Side-chain swaps in an antibody Fv against a cupin domain

The binder covers a surface made mostly of strands, with proline-rich and charged patches, on the target, an (S)-ureidoglycine aminohydrolase cupin domain-containing protein. All structures and binding effects described here are computed predictions, not experimental findings.

Target sequence: MGWGCPPSKFPWTYSSKETCYLLEGKVKVYPDGSNDFVEIGAGDLVEFPKGMSCTWEVSVAVDKHYKFE

Starting Fv: VH: EVQLVQSGAEVKKPGESLKISCKGSGYSFTNVTIGWVRQMPGKGLEWMGDIYTFDLDTYYSEKFKVQVTISADKSISTAYLQWSSLKASDTAMYYCARWLYQFGELEAYWGQGTLVTVSS VL: DIVMTQTPLSLSVTPGQPASISCRSSQSLLLSSGNSFLHWYLQKPGQSPQLLIYEASKRYEGVPDRFSGSGSGTDFTLKISRVEAEDVGVYYCMQQYQLPFTFGQGTKVEIK

Backbone model:
Amino acid sequence: MGWGCPPSKFPWTYSSKETCYLLEGKVKVYPDGSNDFVEIGAGDLVEFPKGMSCTWEVSVAVDKHYKFE
Amino acid sequence: EVQLVQSGAEVKKPGESLKISCKGSGYSFTNVTIGWVRQMPGKGLEWMGDIYTFDLDTYYSEKFKVQVTISADKSISTAYLQWSSLKASDTAMYYCARWLYQFGELEAYWGQGTLVTVSS
Amino acid sequence: DIVMTQTPLSLSVTPGQPASISCRSSQSLLLSSGNSFLHWYLQKPGQSPQLLIYEASKRYEGVPDRFSGSGSGTDFTLKISRVEAEDVGVYYCMQQYQLPFTFGQGTKVEIK
Repeated sequence: MGWGCPPSKFPWTYSSKETCYLLEGKVKVYPDGSNDFVEIGAGDLVEFPKGMSCTWEVSVAVDKHYKFE
Repeated sequence: EVQLVQSGAEVKKPGESLKISCKGSGYSFTNVTIGWVRQMPGKGLEWMGDIYTFDLDTYYSEKFKVQVTISADKSISTAYLQWSSLKASDTAMYYCARWLYQFGELEAYWGQGTLVTVSS
Repeated sequence: DIVMTQTPLSLSVTPGQPASISCRSSQSLLLSSGNSFLHWYLQKPGQSPQLLIYEASKRYEGVPDRFSGSGSGTDFTLKISRVEAEDVGVYYCMQQYQLPFTFGQGTKVEIK
């Protein structure tokens, strides 16, 4: 499945485990309660556990494929 | 109906401080992006920066990063643009805008503008 | 930063004739989905900018169909099939592909 967004900053909670392949973009993902982040870019494959809450900080427009479990 | 209403025109002297406002209505202010855009007299549009009302974090254009402060007050649905010490070169029209990208559609609502004149 | 370059900077048009404005970005705005976060605004005299076209080719709600946008990647065009008196103003392209967001210099459209 595909999803995209322009540069922005927003909160997100994963209601299902998500496997995400980032086709394009530059994103910092901050888990809730942390100033640490994981940086995600084009070509990265990332898995988000069910119930994870975080903040997405997008600096380059995102285009990704994703799969729920 | 979505509206952004800005504070009125200002005439100031160099060195004075100023805080102008952009009050939103017709939508929830709790998770939106408000941007500020400068237009110098007879010139084009310049994006100055955004504030994300969700956590009040800001992103500034490098040109404006130390020139202005962008802030917001969620309790009154208002964003602000502020100078601690105005210069004559700050004379311009300042617009606020709400950027929203939902369901594959862009919505962009603009305030009416605030004219700031800085002269000796 | 992405530099947006518009041509022409000024355009004088006989009413009823077509107009075409070009916008070029210093780097590609193309997503693998085929979309480009490239938008066109009109600022009529004494007014705030108003959105005309978003994502290169999508007409905003209420915009007359004489306005159309095309292009992808680095080269974009706004066309007005028949210019009317109310179309006078300055046209800007804007990219929201990456921070910082940037505008073109503007194209002033006048009636001859």

Binder residues carry H: for the heavy chain or L: for the light, target residues have no prefix, and numbering is sequential along each chain.

Step 1 combines H:Tyr101Pro, L:Phe37Asp and L:Leu99Phe. Both original rings rest on Pro6, L:Phe37 also meets Cys5 and Ala61, and L:Leu99 touches Pro7 and pairs backbones with Ser59. All told, the variant is predicted to bind more weakly than the starting design, which remains the incumbent. No reliable pose emerges, but removing two rings from a nonpolar patch is a plausible cost.

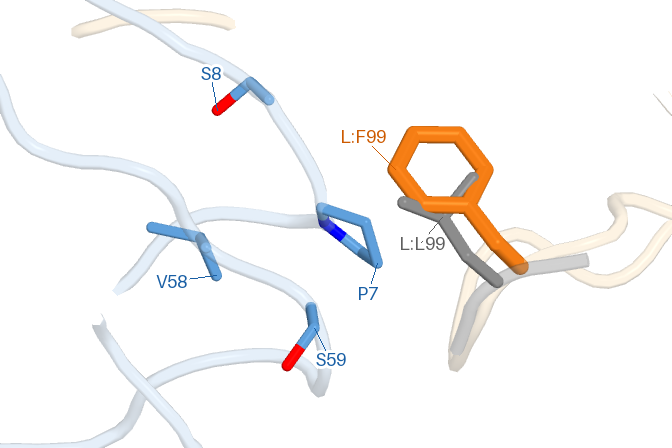
L:Leu99Phe near Pro7 and Ser59, with the old side chain gray, the new one orange and target residues blue. Each close-up shows one of several predicted models, with close polar atoms joined by dashes; the description keeps to bonds found in a majority of the models.

Step 2 makes H:Asp55Trp, L:Ser32Arg and L:Ser33His. The aspartate forms a salt bridge with Lys9, both serine backbones hydrogen-bond to Asp63, and that of L:Ser32 also bonds to Glu24. If these swaps were made, predicted binding would probably be severely compromised. The variant cannot be placed confidently; a lost charge pair and crowding at the serines may both contribute.

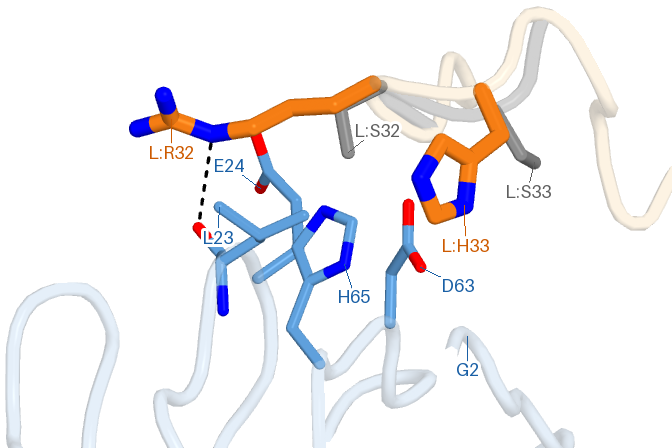
L:Ser32Arg and L:Ser33His with Leu23, Glu24 and Asp63.

Step 3 tries H:Phe54Ile, L:Tyr97His and L:Gln98Tyr. H:Phe54 lies against Pro11 and Thr55, both light-chain residues touch Val60, and L:Tyr97 also contacts Ala61 and bonds to its backbone. The variant's modeled engagement with the target likely remains about steady, and the incumbent stays. H:Ile54 keeps only Pro11, L:His97 only Ala61, and L:Tyr98 still meets Val60. The lost contacts, including the L:Leu99 bond to Ser59, appear dispensable or compensated.

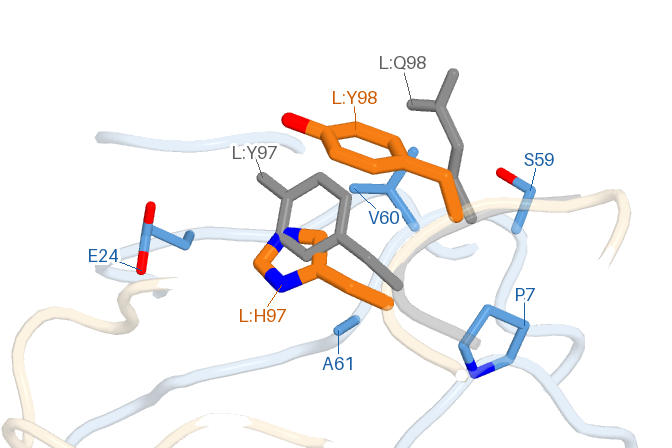
L:Tyr97His and L:Gln98Tyr beside Val60 and Ala61.

Step 4 pairs H:Tyr52Met with H:Asp55Pro. The tyrosine lies along Ser8 and Lys9, whose charge the aspartate complements. Modeling suggests that the binder loses much of its affinity. No dependable pose results, though the loss of two partners of Lys9 is a reasonable explanation.

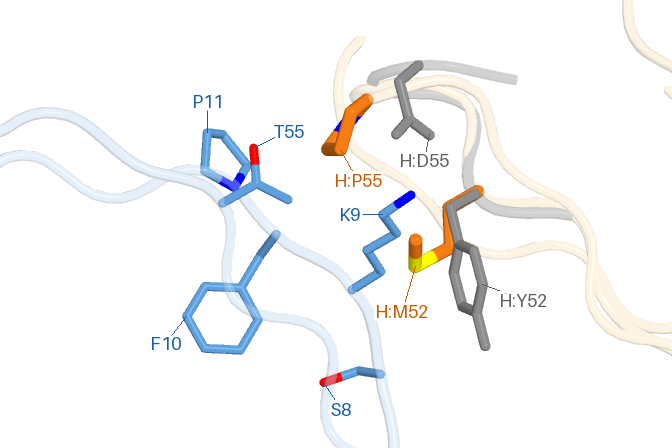
H:Tyr52Met and H:Asp55Pro, laid onto the incumbent's pose, near Ser8 and Lys9.

Step 5 makes L:Asn35Arg in CDR-L1, where the asparagine has no lasting target contact. Seemingly, the variant's predicted affinity is higher than the incumbent's, and the swap is carried forward. The arginine only grazes Gly4. Its longer reach may help, although so light a contact explains little.

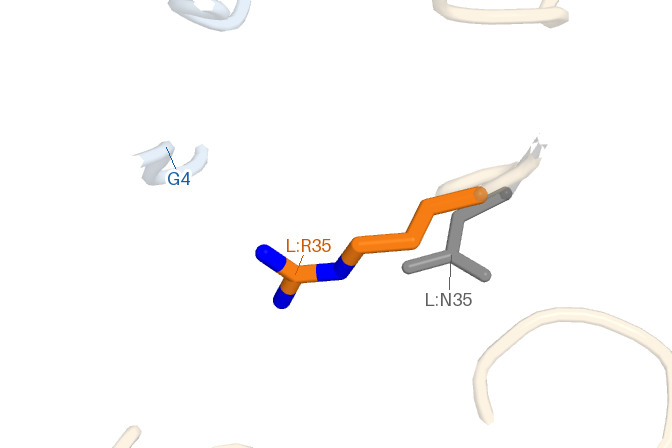
L:Asn35Arg near Gly4.

Step 6 combines H:Tyr101Phe, at the Pro6 contact, with L:Ser32Arg, at the serine bonded to Glu24 and Asp63. All told, the variant is predicted to bind more weakly. H:Phe101 keeps Pro6 and adds Cys5, while L:Arg32 reaches Leu23 but, of the hydrogen bonds, retains only its backbone bond to Asp63. A positive charge may be a poor substitute for the serine's bonds, though neither swap is isolated.

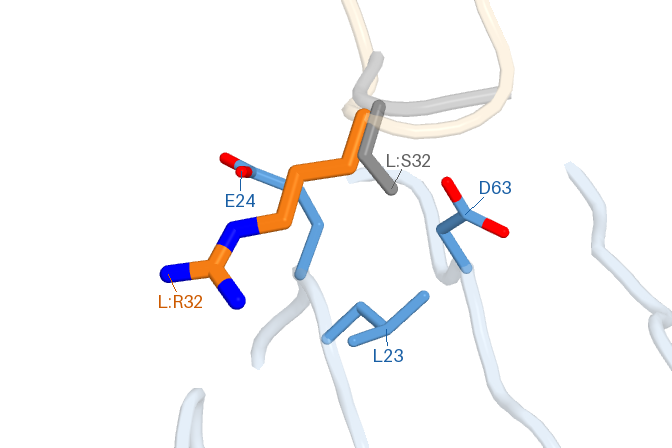
L:Ser32Arg with Leu23, Glu24 and Asp63.

Step 7 makes L:Leu31Ser and L:Tyr97Arg. The leucine sits against Glu24, Ala61 and Asp63, and the tyrosine against Val60 and Ala61. If both were swapped, computed binding would probably be badly impaired. The pose is uncertain, but two polar replacements may strip the packing around Ala61.

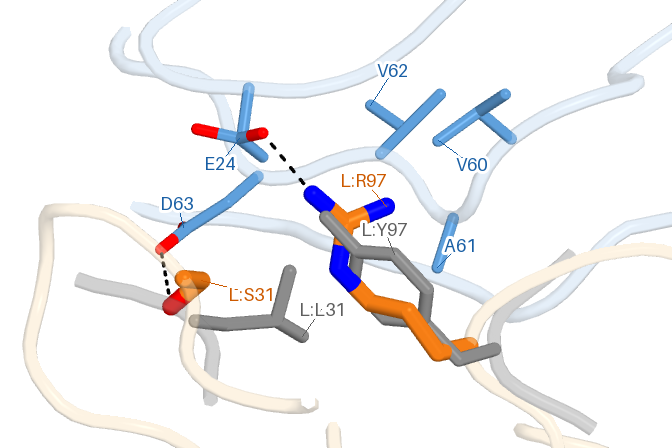
L:Leu31Ser and L:Tyr97Arg around Glu24, Val60 and Ala61.

Step 8 tests L:Leu99Val alone. The leucine contacts Pro7 and Ser59, sharing a backbone hydrogen bond with the latter. The variant's predicted engagement likely fades sharply. Valine keeps both Ser59 interactions but misses Pro7, and L:Ser32 loses its bond to Glu24. The shorter, beta-branched side chain apparently cannot reach the proline, so hydrophobicity alone seems insufficient.

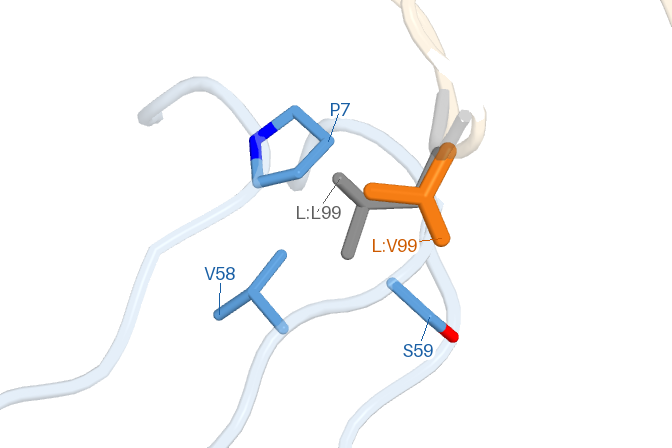
L:Leu99Val with Pro7, Val58 and Ser59.

Step 9 pairs L:Leu31Trp with L:Phe37Met. Both original residues touch Ala61, the leucine also meeting Glu24 and Asp63, and the phenylalanine Cys5 and Pro6. Modeling suggests a large loss of affinity. No convincing pose is found; tryptophan may overfill its site while methionine gives up a flat packing face.

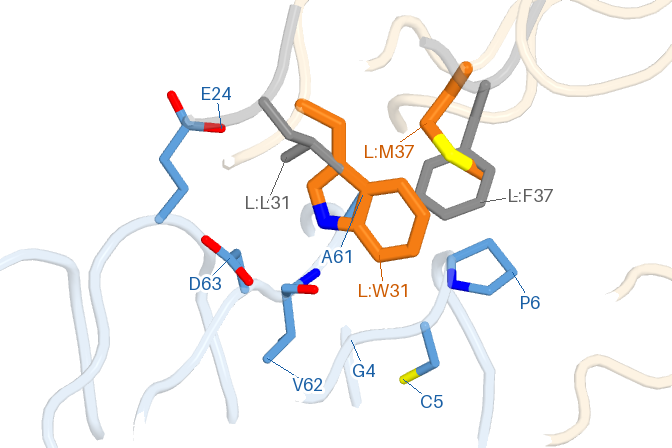
L:Leu31Trp and L:Phe37Met near Cys5, Pro6, Glu24 and Ala61.

Step 10 makes H:Asp55Tyr, L:Leu31Lys and L:Gln98Ile, at residues that respectively pair with Lys9, cover Glu24, Ala61 and Asp63, and touch Val60. Seemingly, the variant's computed affinity is far lower than the incumbent's. H:Tyr55 leans on Lys9 and hydrogen-bonds to Thr55, L:Lys31 only brushes Glu24, and L:Ile98 keeps Val60. New hydrogen bonds, including some elsewhere, apparently fail to repay the lost salt bridge and leucine packing.

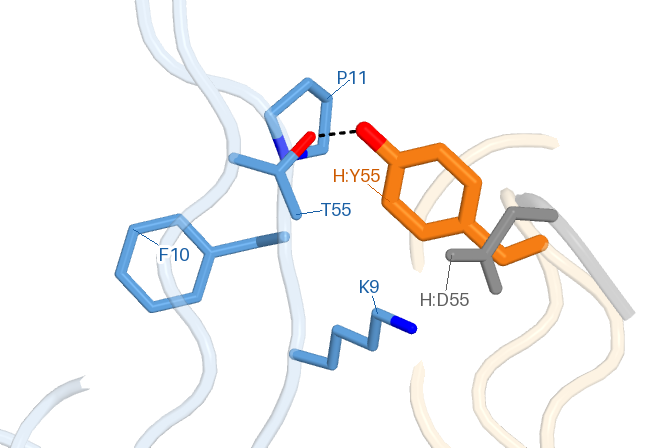
H:Asp55Tyr beside Lys9 and Thr55.

Step 11 combines L:Tyr60Phe, at a CDR-L2 position without stable target contact, and L:Tyr97His, at the Val60 and Ala61 contact. All told, the variant is predicted to bind more strongly, and it becomes the incumbent. L:Phe60 stays off the target and L:His97 keeps only the backbone bond to Ala61, while L:Ser32 gains contact with Leu23 and another bond to Glu24. The smaller ring may let CDR-L1 settle, but the credit cannot be divided between the swaps.

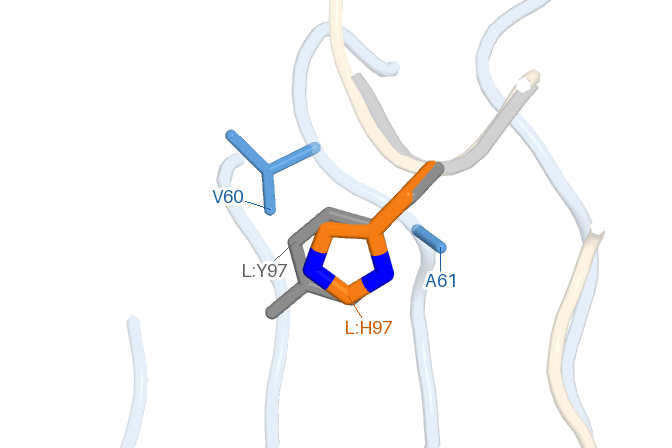
L:Tyr97His beside Val60 and Ala61.

Step 12 tries L:Ser33Arg and L:Gln98Asp. The serine bonds to Asp63 through both backbone and side chain, and the glutamine rests on Val60. If these swaps were made, modeled binding would probably suffer greatly. L:Arg33 reaches Gly2, Leu23 and His65 but loses the side-chain bond to Asp63. L:Asp98 scarcely meets Pro7 and Val60, and L:Leu99 releases Ser59. A short carboxylate beside nonpolar residues may loosen this edge, and the arginine's bulk may add strain.

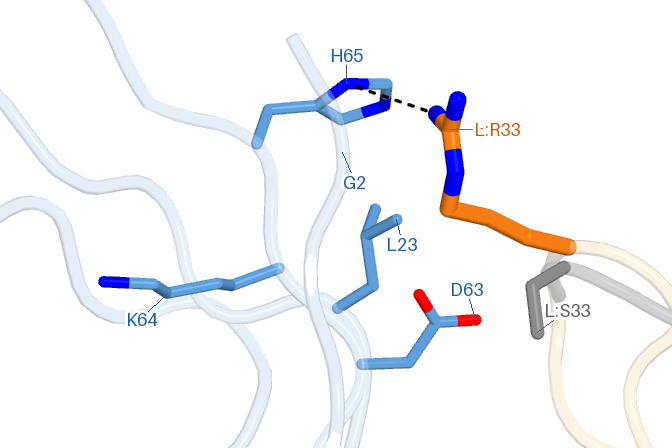
L:Ser33Arg with Gly2, Leu23, Asp63 and His65.

Step 13 makes H:Asn31Asp, H:Leu106Phe and L:Gln96Ile. The asparagine now only skims Lys9 and Pro11, the leucine has no persistent contact, and the glutamine grazes Pro6 and Pro7. The variant's predicted engagement likely intensifies, and all three swaps are kept. L:Ile96 sits against Pro6 and L:His97 gains packing against Ala61, while neither new heavy-chain residue holds a target contact. A nonpolar partner for the proline is a plausible cause, though the other swaps may act indirectly.

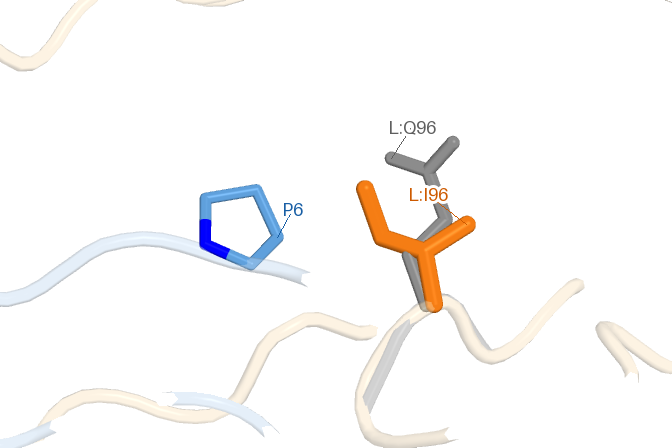
L:Gln96Ile next to Pro6.

Step 14 changes that Pro6 contact alone, with L:Ile96Met. Modeling suggests that the binder loses affinity, so isoleucine stays. Methionine only brushes Pro6 and Pro7, L:His97 loses its Ala61 packing, and L:Arg35 loses a hydrogen bond it now makes to the Gly4 backbone. A compact, branched side chain seems to fit here better than flexible methionine or glutamine.

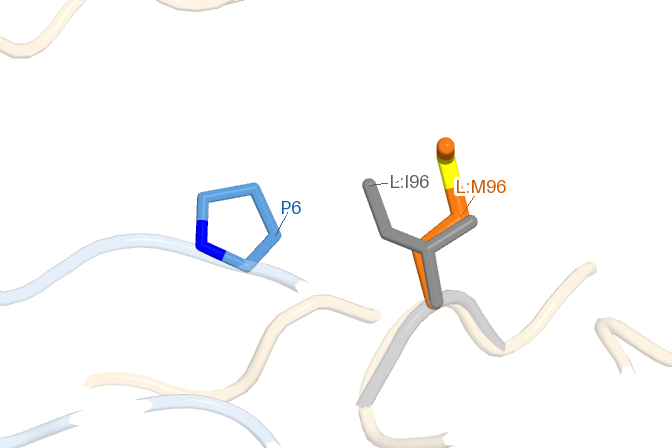
L:Ile96Met next to Pro6.

Step 15 makes H:Tyr52Arg, replacing the ring along Ser8 and Lys9. Seemingly, the variant's predicted affinity is much lower than the incumbent's. Arginine keeps Lys9 but loses Ser8, and the L:Arg35 bond to Gly4 disappears. Losing the ring probably hurts, as it may in step 4, and a positive charge beside Lys9 may add repulsion.

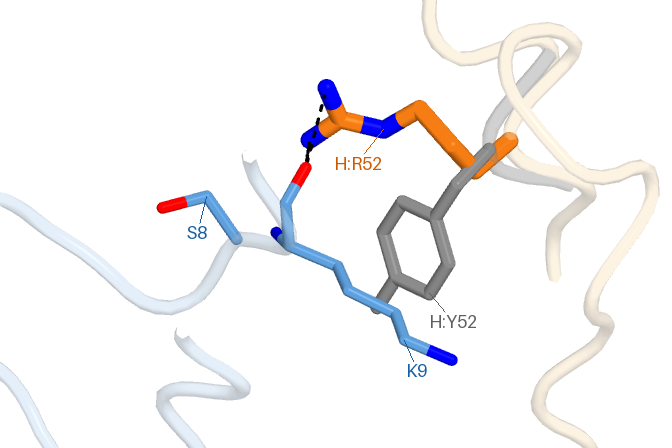
H:Tyr52Arg beside Ser8 and Lys9.

The best design is that of step 13, carrying H:Asn31Asp, H:Leu106Phe, L:Asn35Arg, L:Tyr60Phe, L:Gln96Ile and L:Tyr97His. It is predicted to bind far better than the start, with moderate confidence in the modeled interface.

Final Fv: VH: EVQLVQSGAEVKKPGESLKISCKGSGYSFTDVTIGWVRQMPGKGLEWMGDIYTFDLDTYYSEKFKVQVTISADKSISTAYLQWSSLKASDTAMYYCARWLYQFGEFEAYWGQGTLVTVSS VL: DIVMTQTPLSLSVTPGQPASISCRSSQSLLLSSGRSFLHWYLQKPGQSPQLLIYEASKRFEGVPDRFSGSGSGTDFTLKISRVEAEDVGVYYCMQIHQLPFTFGQGTKVEIK

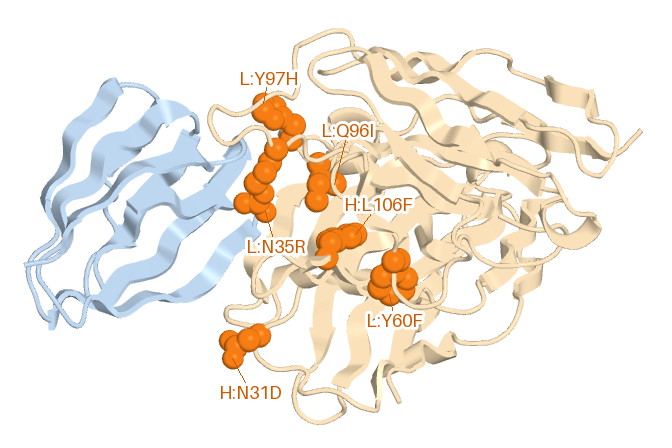
The whole final complex, with the target pale blue, the binder pale orange and side chains that differ from the start as orange spheres.

The predictions favor well-fitted nonpolar cover for Pro6 and Pro7: isoleucine at L:96 and leucine at L:99, each supported by a single swap, with rings retained at L:37, L:101 and H:101. Around Lys9 they favor tyrosine at H:52 and, judging from combined swaps only, aspartate at H:55. Near Glu24 and Asp63, similarly indirect evidence favors leucine at L:31 and small hydrogen-bonding serines at L:32 and L:33. Arginine at L:35 suits the Gly4 backbone, while histidine at L:97 preserves backbone pairing with Ala61. The predictions argue against shortening L:99, lengthening L:96, putting a positive charge at H:52, placing aspartate against the nonpolar patches, or adding bulky basic residues at L:31 to L:33 merely because the target there is acidic.